Target, a BspA family leucine-rich repeat surface protein from Listeria monocytogenes (possibly one domain of it): TPSLTDISRMVTLCRKLSELDVSGLNTSSVTNMYAAFSNTNSLKELDISNFDTSSVTDMSYMFSYCTSLEELDLSTFDTSSVTNMGMMFNGCTALKSLYLDNFTTAKTMTDMF
Starting binder, a minibinder of 74 residues: GMHLFYEDGKVKGINFDRKTGELSTLEYDLKTGELKYKKNGKPQRLTRSDFENSVFIQLFFRFLRFIRRKQFPQ

A model of the two together, with the target as the first chain:
Amino acid sequence: TPSLTDISRMVTLCRKLSELDVSGLNTSSVTNMYAAFSNTNSLKELDISNFDTSSVTDMSYMFSYCTSLEELDLSTFDTSSVTNMGMMFNGCTALKSLYLDNFTTAKTMTDMF
Amino acid sequence: GMHLFYEDGKVKGINFDRKTGELSTLEYDLKTGELKYKKNGKPQRLTRSDFENSVFIQLFFRFLRFIRRKQFPQ
């Protein structure tokens, strides 16, 4: 189909991936981002500023075990439709900076770390 | 916008409310246990209402717990 609706596990377990360019993805119809970048242990930077998350309902494990990321800019994320943020940053052992503009309360926000 | 970060032994949060223009900051020193909360540069007391109703306050303390957990198992 011409519409991308599900990027769950898109690059999960790509442990050697050190660079990733997703600027060409149109995510405006995506509802599921479950574990999309999980276990990308060598990824030090990730630019997802082009992502439209307004239709997303599941962000659980999205960055789980991204062990080399030090900073993550989620300032363009709209979480108003999200019902699951569980373990979003679990295992992000190098993470020390988050930008979260437009984040709103979701039912599973308490579990996102 | 909201920025949560760890720098030089301190967990920090900055939140700018685009509707009101209010700038809120939190800083927790992991070594001393001191908490500093300010609105537009003015010291504030953290209240039960803040904890219950402020997304910024809630996320700050969850981020603080996350950083503390990573810093002290080592």
């Amino acid at each position: 189909t011409p519409s991308l609706t599900d990027i769950s596990r898109m690059v999960t377990l790509c442990r050697k991936l050190s660079e990733l360019d997703v600027s060409g993805l149109n995510t405006s119809s995506v509802t599921n981002m479950y574990a999309a970048f999980s276990n990308t242990n060598s990824l030090k930077e990730l630019d997802i500023s082009n992502f439209d998350t307004s239709s997303v309902t599941d962000m659980s494990y999205m960055f789980s075990y991204c062990t080399s990321l030090e900073e993550l800019d989620l300032s363009t994320f709209d979480t108003s439709s999200v019902t699951n943020m569980g373990m979003m940053f679990n295992g992000c052992t190098a993470l020390k900076s988050l930008y979260l503009d437009n984040f709103t309360t979701a039912k599973t926000m308490t579990d996102m770390f | 916008g909201m920025h949560l970060f760890y720098e030089d032994g301190k967990v920090k949060g900055i939140n700018f409310d685009r509707k009101t223009g209010e700038l809120s900051t939190l800083e927790y020193d992991l070594k001393t246990g001191e908490l500093k909360y300010k609105k537009n540069g003015k010291p504030q007391r953290l209240t039960r209402s803040d904890f219950e109703n402020s997304v910024f306050i809630q996320l700050f303390f969850r981020f603080l717990r996350f950083i503390r957990r990573k810093q002290f198992p080592q």

The site on the target combines a short strand, Ser97 to Tyr99, with surrounding loops that supply Met85, Cys92, Thr93, Leu95, Lys96, Leu100 to Thr105, Met109, Met112 and Phe113. Much of this surface is greasy, with Asp101 as an acidic spot at one side. Two parts of the binder cover most of it. Strand 1 runs beside the target's strand, where Met2, Leu4 and Tyr6 hydrogen-bond through their backbones to the backbones of Leu100, Leu98 and Lys96. Helix 2 lays Val55, Leu59, Arg62, Phe63, Phe66, Arg69 and Lys70 over the loops. Between them, Arg18 in a binder loop forms a salt bridge with the target's Asp101.

No binding has been measured for anything described here: structures and effects alike are computed. Each variant is compared with the running best, which at first is the starting design. A variant predicted to bind better becomes the running best; any other is set aside with its replacements.

The first variant carries His3Arg, in strand 1. His3 hydrogen-bonds to the target's Ser97 and rests against Tyr99. Relative to the running best, His3Arg is predicted to weaken the association with the target. Arg3 stays against Tyr99 and gains a salt bridge with Asp101, but the hydrogen bond to Ser97 is gone, and elsewhere Arg62 loses Phe113 and Phe63 loses Leu98. Since Arg18 already pairs with Asp101, a second positive charge there probably adds little.

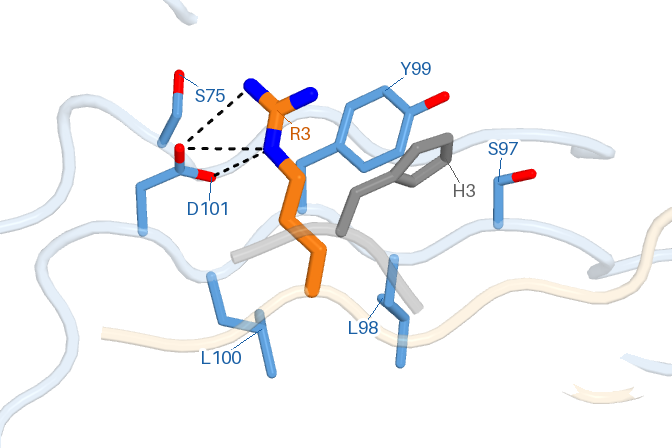
Close-up of His3Arg with target residues Ser97, Tyr99 and Asp101 among those drawn; the old side chain is gray, the new one orange and the target's residues blue. The close-ups each come from a single predicted structure, whose polar contacts are dashed; a bond that most other predictions lack is treated as absent in the text.

The next variant joins two helix 2 replacements, Phe63Tyr + Phe66Ala. Phe63 lies against the target's Leu98 and Phe113, and Phe66 against Cys92, Leu95 and Phe113. For this variant, the interface with the target is predicted to be worse. The model does not settle on a reliable placement, so there are no new contacts to read. Removing one aromatic ring and adding a polar hydroxyl to the other could each hurt a greasy contact, and the pair does not show which matters more.

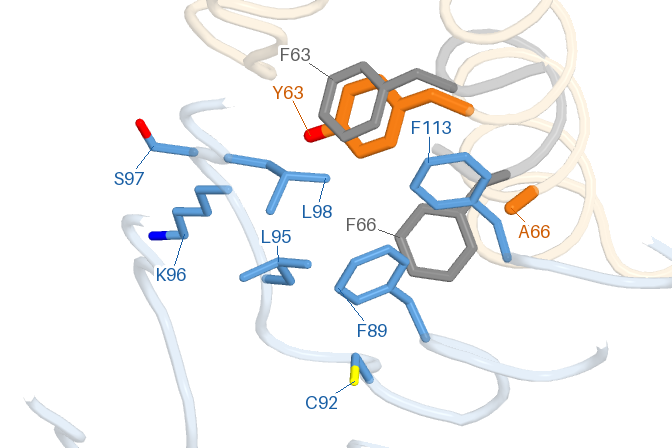
Close-up of Phe63Tyr + Phe66Ala, with target residues Cys92, Leu95, Leu98 and Phe113 among those drawn.

His3Tyr returns to position 3 of the starting design, where His3 reaches Ser97 and Tyr99 on the target. The substitution is predicted to reduce affinity for the target by a large margin. No dependable pose emerges, and the contacts therefore do not explain the result. Tyrosine is aromatic and can hydrogen-bond, as histidine can, but it is bulkier, and that extra size may be poorly tolerated here.

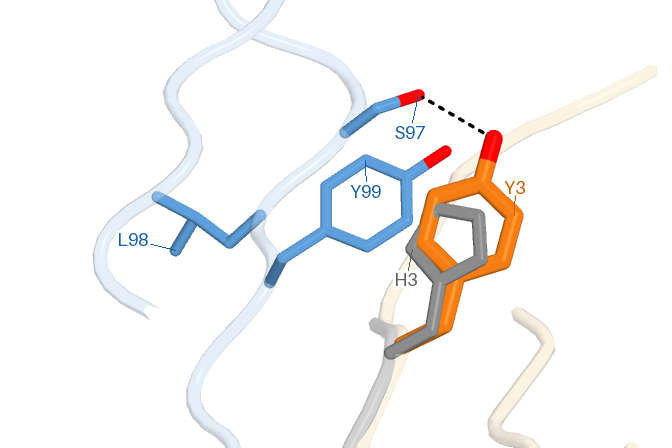
Close-up of His3Tyr, with target residues Ser97, Leu98 and Tyr99 drawn.

Leu4Asp changes the middle of strand 1. Leu4 hydrogen-bonds, backbone to backbone, with the target's Leu98. Model output for Leu4Asp: severely impaired binding to the target. The variant's position against the target is left uncertain. A likely reason is that aspartate brings a negative charge to a place bordered by Leu98 and Leu100, which offer it nothing in return.

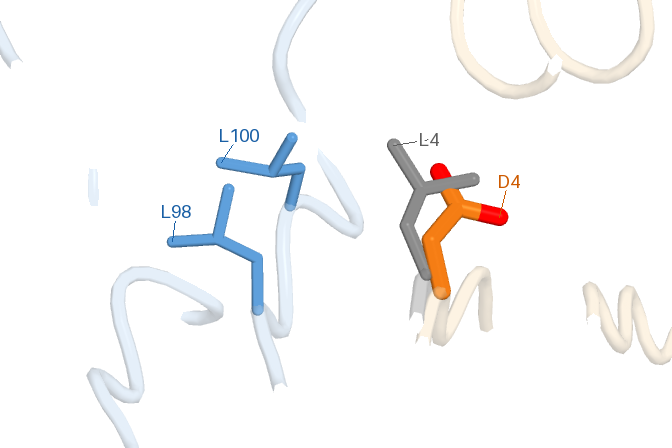
Close-up of Leu4Asp, with target residues Leu98 and Leu100 drawn.

Phe5Ala + Arg62Gln pairs a strand replacement with a helix one. Phe5 leans on the target's Ser97, while Arg62 covers Thr110 and Phe113. Relative to the running best, the pair is predicted to leave the association with the target about the same. Ala5 makes only slight contact with Lys96 and Ser97. Gln62 keeps Phe113 and hydrogen-bonds to the backbone of Met109 and Met112. Lys70 also gains a hydrogen bond to the backbone of Thr93, whereas Phe63 loses Leu98. Gains and losses may cancel, but the separate effects cannot be told apart.

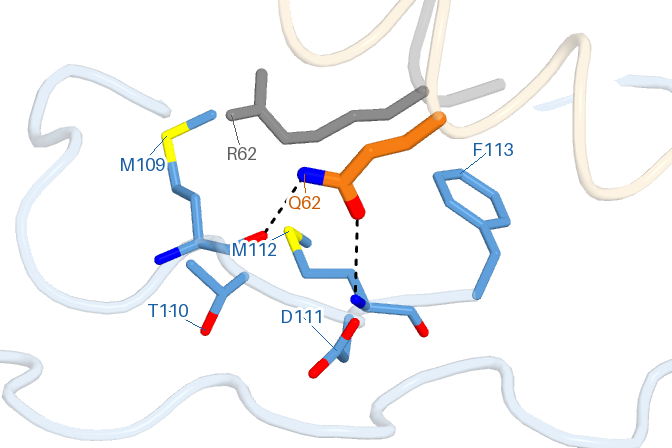
Close-up of Arg62Gln, with target residues Met109, Thr110, Met112 and Phe113 among those drawn.

Phe63Lys tests position 63 by itself. In the running best, Phe63 sits against Leu98 and Phe113 of the target. For the Phe63Lys variant, the interface with the target is predicted to be far worse. Its pose is not reliable enough to yield contacts. Lysine replaces an aromatic ring with a charged, flexible chain, which probably suits neither of these greasy neighbors.

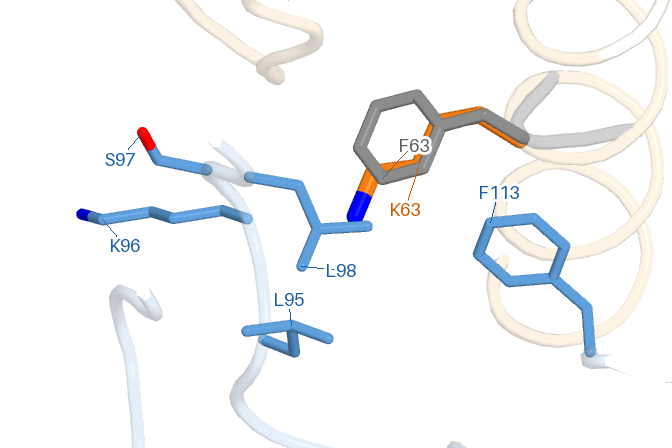
Close-up of Phe63Lys, with the variant laid onto the earlier design's pose and target residues Lys96, Leu98 and Phe113 among those drawn.

Leu4Asp + Phe66Met combines the earlier strand replacement with a new one on helix 2. Leu4 has its backbone hydrogen bond with Leu98, and Phe66 touches Cys92, Leu95 and Phe113. The double substitution is predicted to reduce affinity for the target greatly. Again the model gives no trustworthy arrangement. Leu4Asp alone has a similarly large predicted cost, so the charge at position 4 may account for much of this one; what methionine does at position 66 stays unknown.

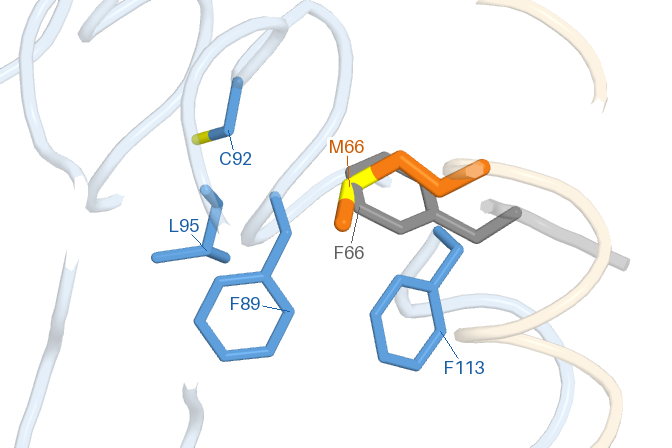
Close-up of Phe66Met, with target residues Cys92, Leu95 and Phe113 among those drawn.

Phe63Leu keeps position 63 greasy but exchanges the ring for a smaller, branched chain. The old residue's partners are Leu98 and Phe113. Model output for Phe63Leu: strongly impaired binding to the target. No firm pose supports a contact-by-contact account. Loss of the ring's size and flat face is a reasonable inference, because leucine is just as free of charge as phenylalanine.

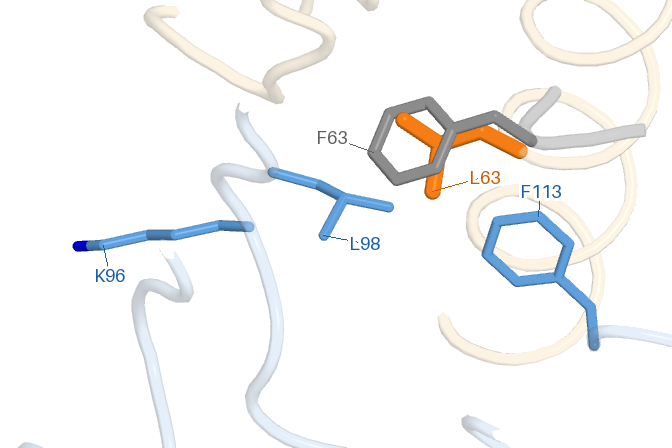
Close-up of Phe63Leu, with target residues Lys96, Leu98 and Phe113 drawn.

Leu59Tyr + Lys70Val places two replacements on helix 2. Leu59 touches the target's Met109, and Lys70 touches Thr93. Relative to the running best, the pair is predicted to strengthen the association with the target. Tyr59 reaches Leu100, Phe103, Met109 and Met112 and hydrogen-bonds to the backbone of Thr104. Val70 keeps its contact with Thr93, and Arg62 now meets Met109 as well. The larger aromatic side chain at position 59 plausibly helps, although the pair does not isolate its effect. Both replacements are carried forward.

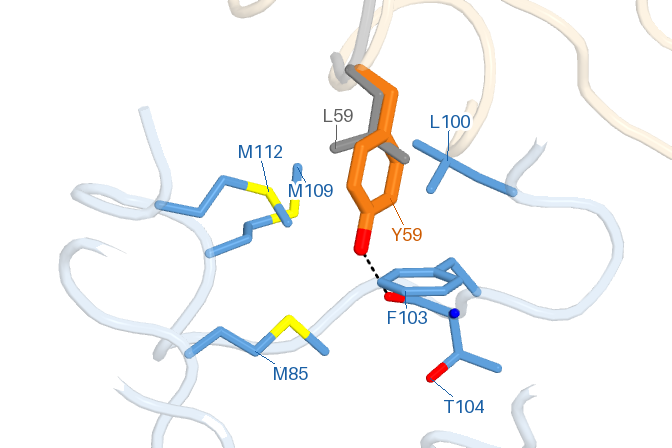
Close-up of Leu59Tyr, with target residues Leu100, Phe103, Thr104, Met109 and Met112 among those drawn.

On this new background comes Phe66Tyr. Phe66 lies against Cys92, Leu95 and Phe113 of the target. For the Phe66Tyr variant, the interface with the target is predicted to be worse. Tyr66 hydrogen-bonds to the backbone of Cys92 and Thr93 and still touches Cys92 and Phe113, but contact with Leu95 disappears. The added hydroxyl probably costs more in this greasy setting than its hydrogen bonds repay.

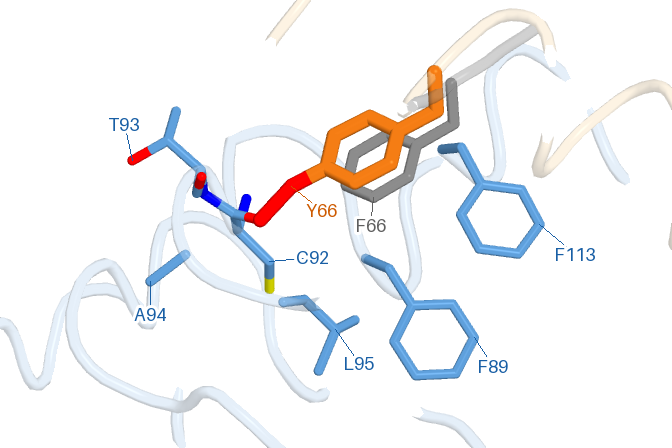
Close-up of Phe66Tyr, with target residues Cys92, Thr93, Leu95 and Phe113 among those drawn.

Val55Leu + Arg62Phe enlarges one helix residue and removes the charge from another. In the running best, Val55 touches Thr105, and Arg62 touches Met109 and Phe113. The double substitution is predicted to be roughly neutral with respect to affinity for the target. Leu55 spreads over Thr104, Thr105 and Met109, and Phe62 adds Thr110 to the two existing contacts. More contact brings no predicted gain here, and the list of contacts does not say why.

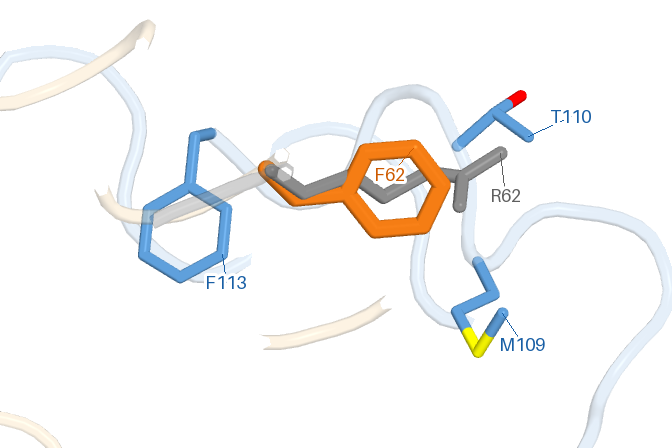
Close-up of Arg62Phe, with target residues Met109, Thr110 and Phe113 drawn.

Phe63Leu is tried again, now alongside Tyr59 and Val70. Phe63 still rests on the target's Leu98 and Phe113. Model output for Phe63Leu in this setting: binding to the target impaired by a wide margin. The pose is once more unresolved. The repeat agrees with the earlier result, and the smaller, non-aromatic side chain remains the simplest explanation.

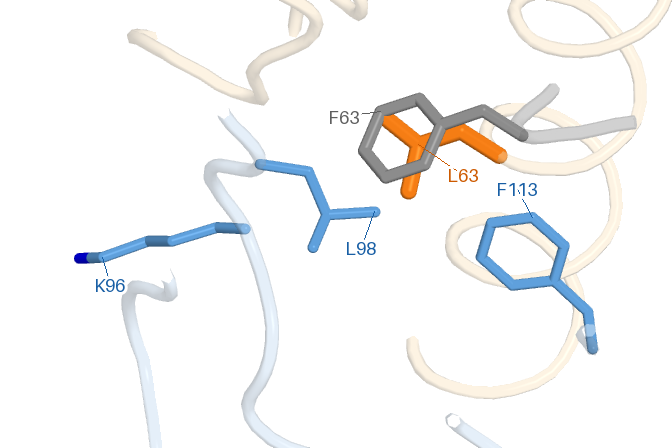
Close-up of Phe63Leu in the later background, with target residues Lys96, Leu98 and Phe113 drawn.

Arg62Met + Arg69Gln removes two positive charges from helix 2. Arg62 touches Met109 and Phe113, and Arg69 hydrogen-bonds to the backbone of Phe113. Relative to the running best, the pair is predicted to strengthen the association with the target. Met62 keeps both contacts and adds Thr110, while Gln69 holds no steady contact with the target. An uncharged, flexible chain may suit Met109 and Phe113, but the pair leaves the share of each replacement open. Both join the running best.

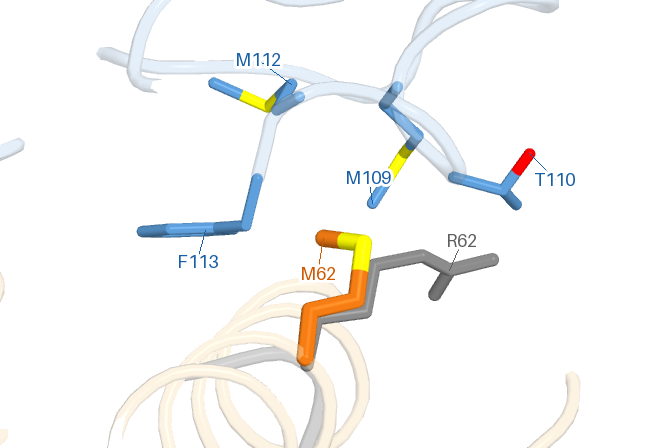
Close-up of Arg62Met, with target residues Met109, Thr110, Met112 and Phe113 drawn.

Val55Ala + Phe63Leu trims two helix positions. Val55 now only grazes Phe103 and Thr105, and Phe63 covers Leu98 and Phe113. For this variant, the interface with the target is predicted to be far worse. This time there are contacts to inspect: Ala55 touches Thr104, and Leu63 keeps Phe113 but loses Leu98. Phe66 also loses Leu95, despite new contacts from Gln58 to Met109 and from Met62 to Met112. Leucine's shorter reach fits the loss at Leu98, and Phe63Leu alone has a similar predicted cost.

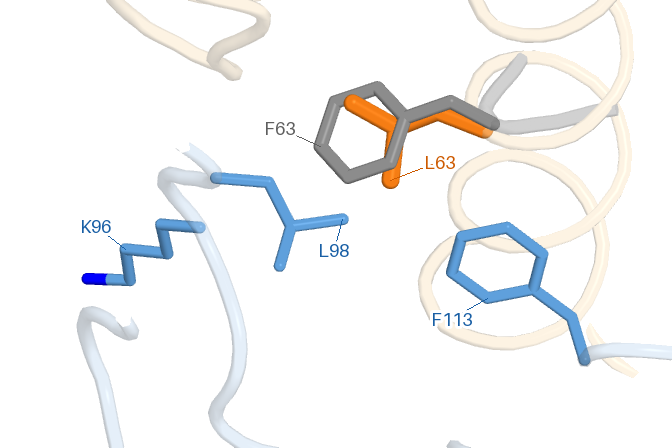
Close-up of Phe63Leu from the paired variant, with target residues Lys96, Leu98 and Phe113 drawn.

Leu4Ile reshapes the side chain in mid-strand without changing its greasy character. Leu4 offers the backbone hydrogen bond with Leu98. The Leu4Ile substitution is predicted to enhance affinity for the target. Ile4 keeps that hydrogen bond, and its side chain now rests against Leu98 and Leu100. The two residues are equal in size, so the different branching probably accounts for the better fit. Ile4 is carried forward.

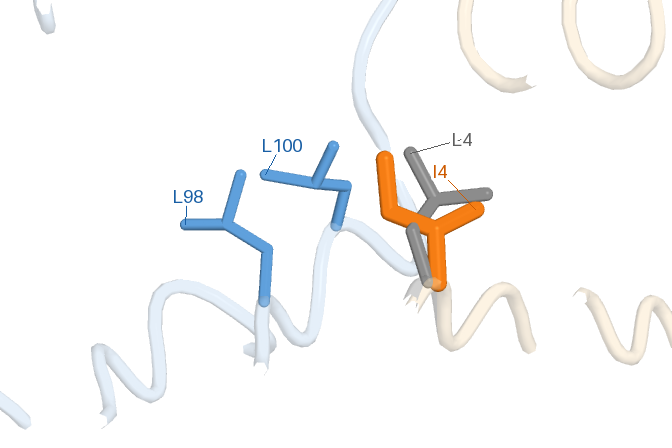
Close-up of Leu4Ile, with target residues Leu98 and Leu100 drawn.

The last variant is Phe5Ser, in strand 1, where Phe5 touches only Ser97 of the target. Model output for Phe5Ser: binding to the target much as before. Ser5 touches Ser97 too. Swapping a large aromatic residue for a small polar one changes little, which suggests that this side chain contributes little to the interface.

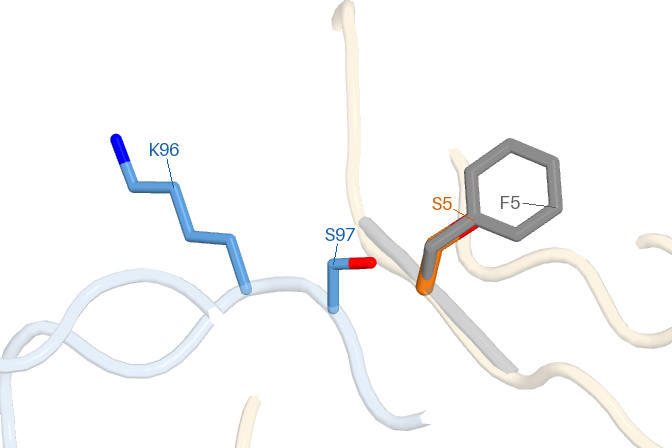
Close-up of Phe5Ser, with target residues Lys96 and Ser97 drawn.

The overall best is therefore the starting design with Leu4Ile, Leu59Tyr, Arg62Met, Arg69Gln and Lys70Val, and it is predicted to bind far better than the start: GMHIFYEDGKVKGINFDRKTGELSTLEYDLKTGELKYKKNGKPQRLTRSDFENSVFIQYFFMFLRFIRQVQFPQ

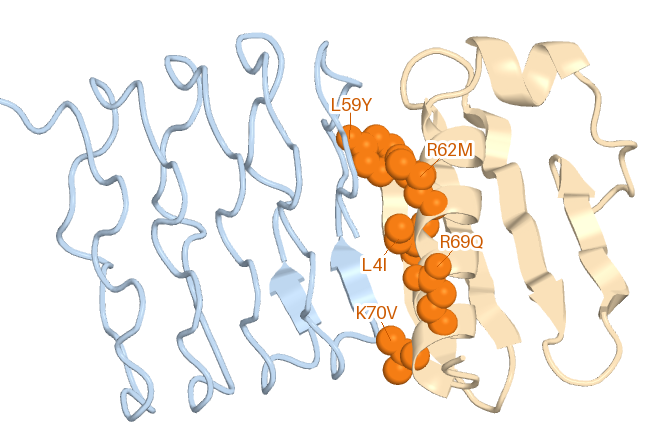
The whole final complex, with the target pale blue, the binder pale orange and the side chains that differ from the start shown as orange spheres.

For this target, the predictions favor a binder strand that pairs with Lys96, Leu98 and Leu100 through its backbone, beside a helix that presents greasy and aromatic side chains to the loops. Position 4 wants a branched, uncharged residue, with isoleucine ahead of leucine and aspartate to be avoided. Position 3 is best left as histidine, since arginine and tyrosine are both predicted to do worse. Position 63 calls for phenylalanine: leucine and lysine each carry a large predicted cost on their own. Position 66 also favors phenylalanine over tyrosine, while alanine and methionine there were tried only in company. Tyrosine at 59 and methionine at 62 look favorable, but each arrived with a partner, so their own shares are unproven. Position 5 tolerates a small side chain, and Arg18 is worth keeping opposite Asp101, though no variant tests it. Above all, the predictions advise against putting charge against Leu98 or shrinking the ring that covers it, and against assuming that an extra hydrogen bond or salt bridge will make up for a lost fit.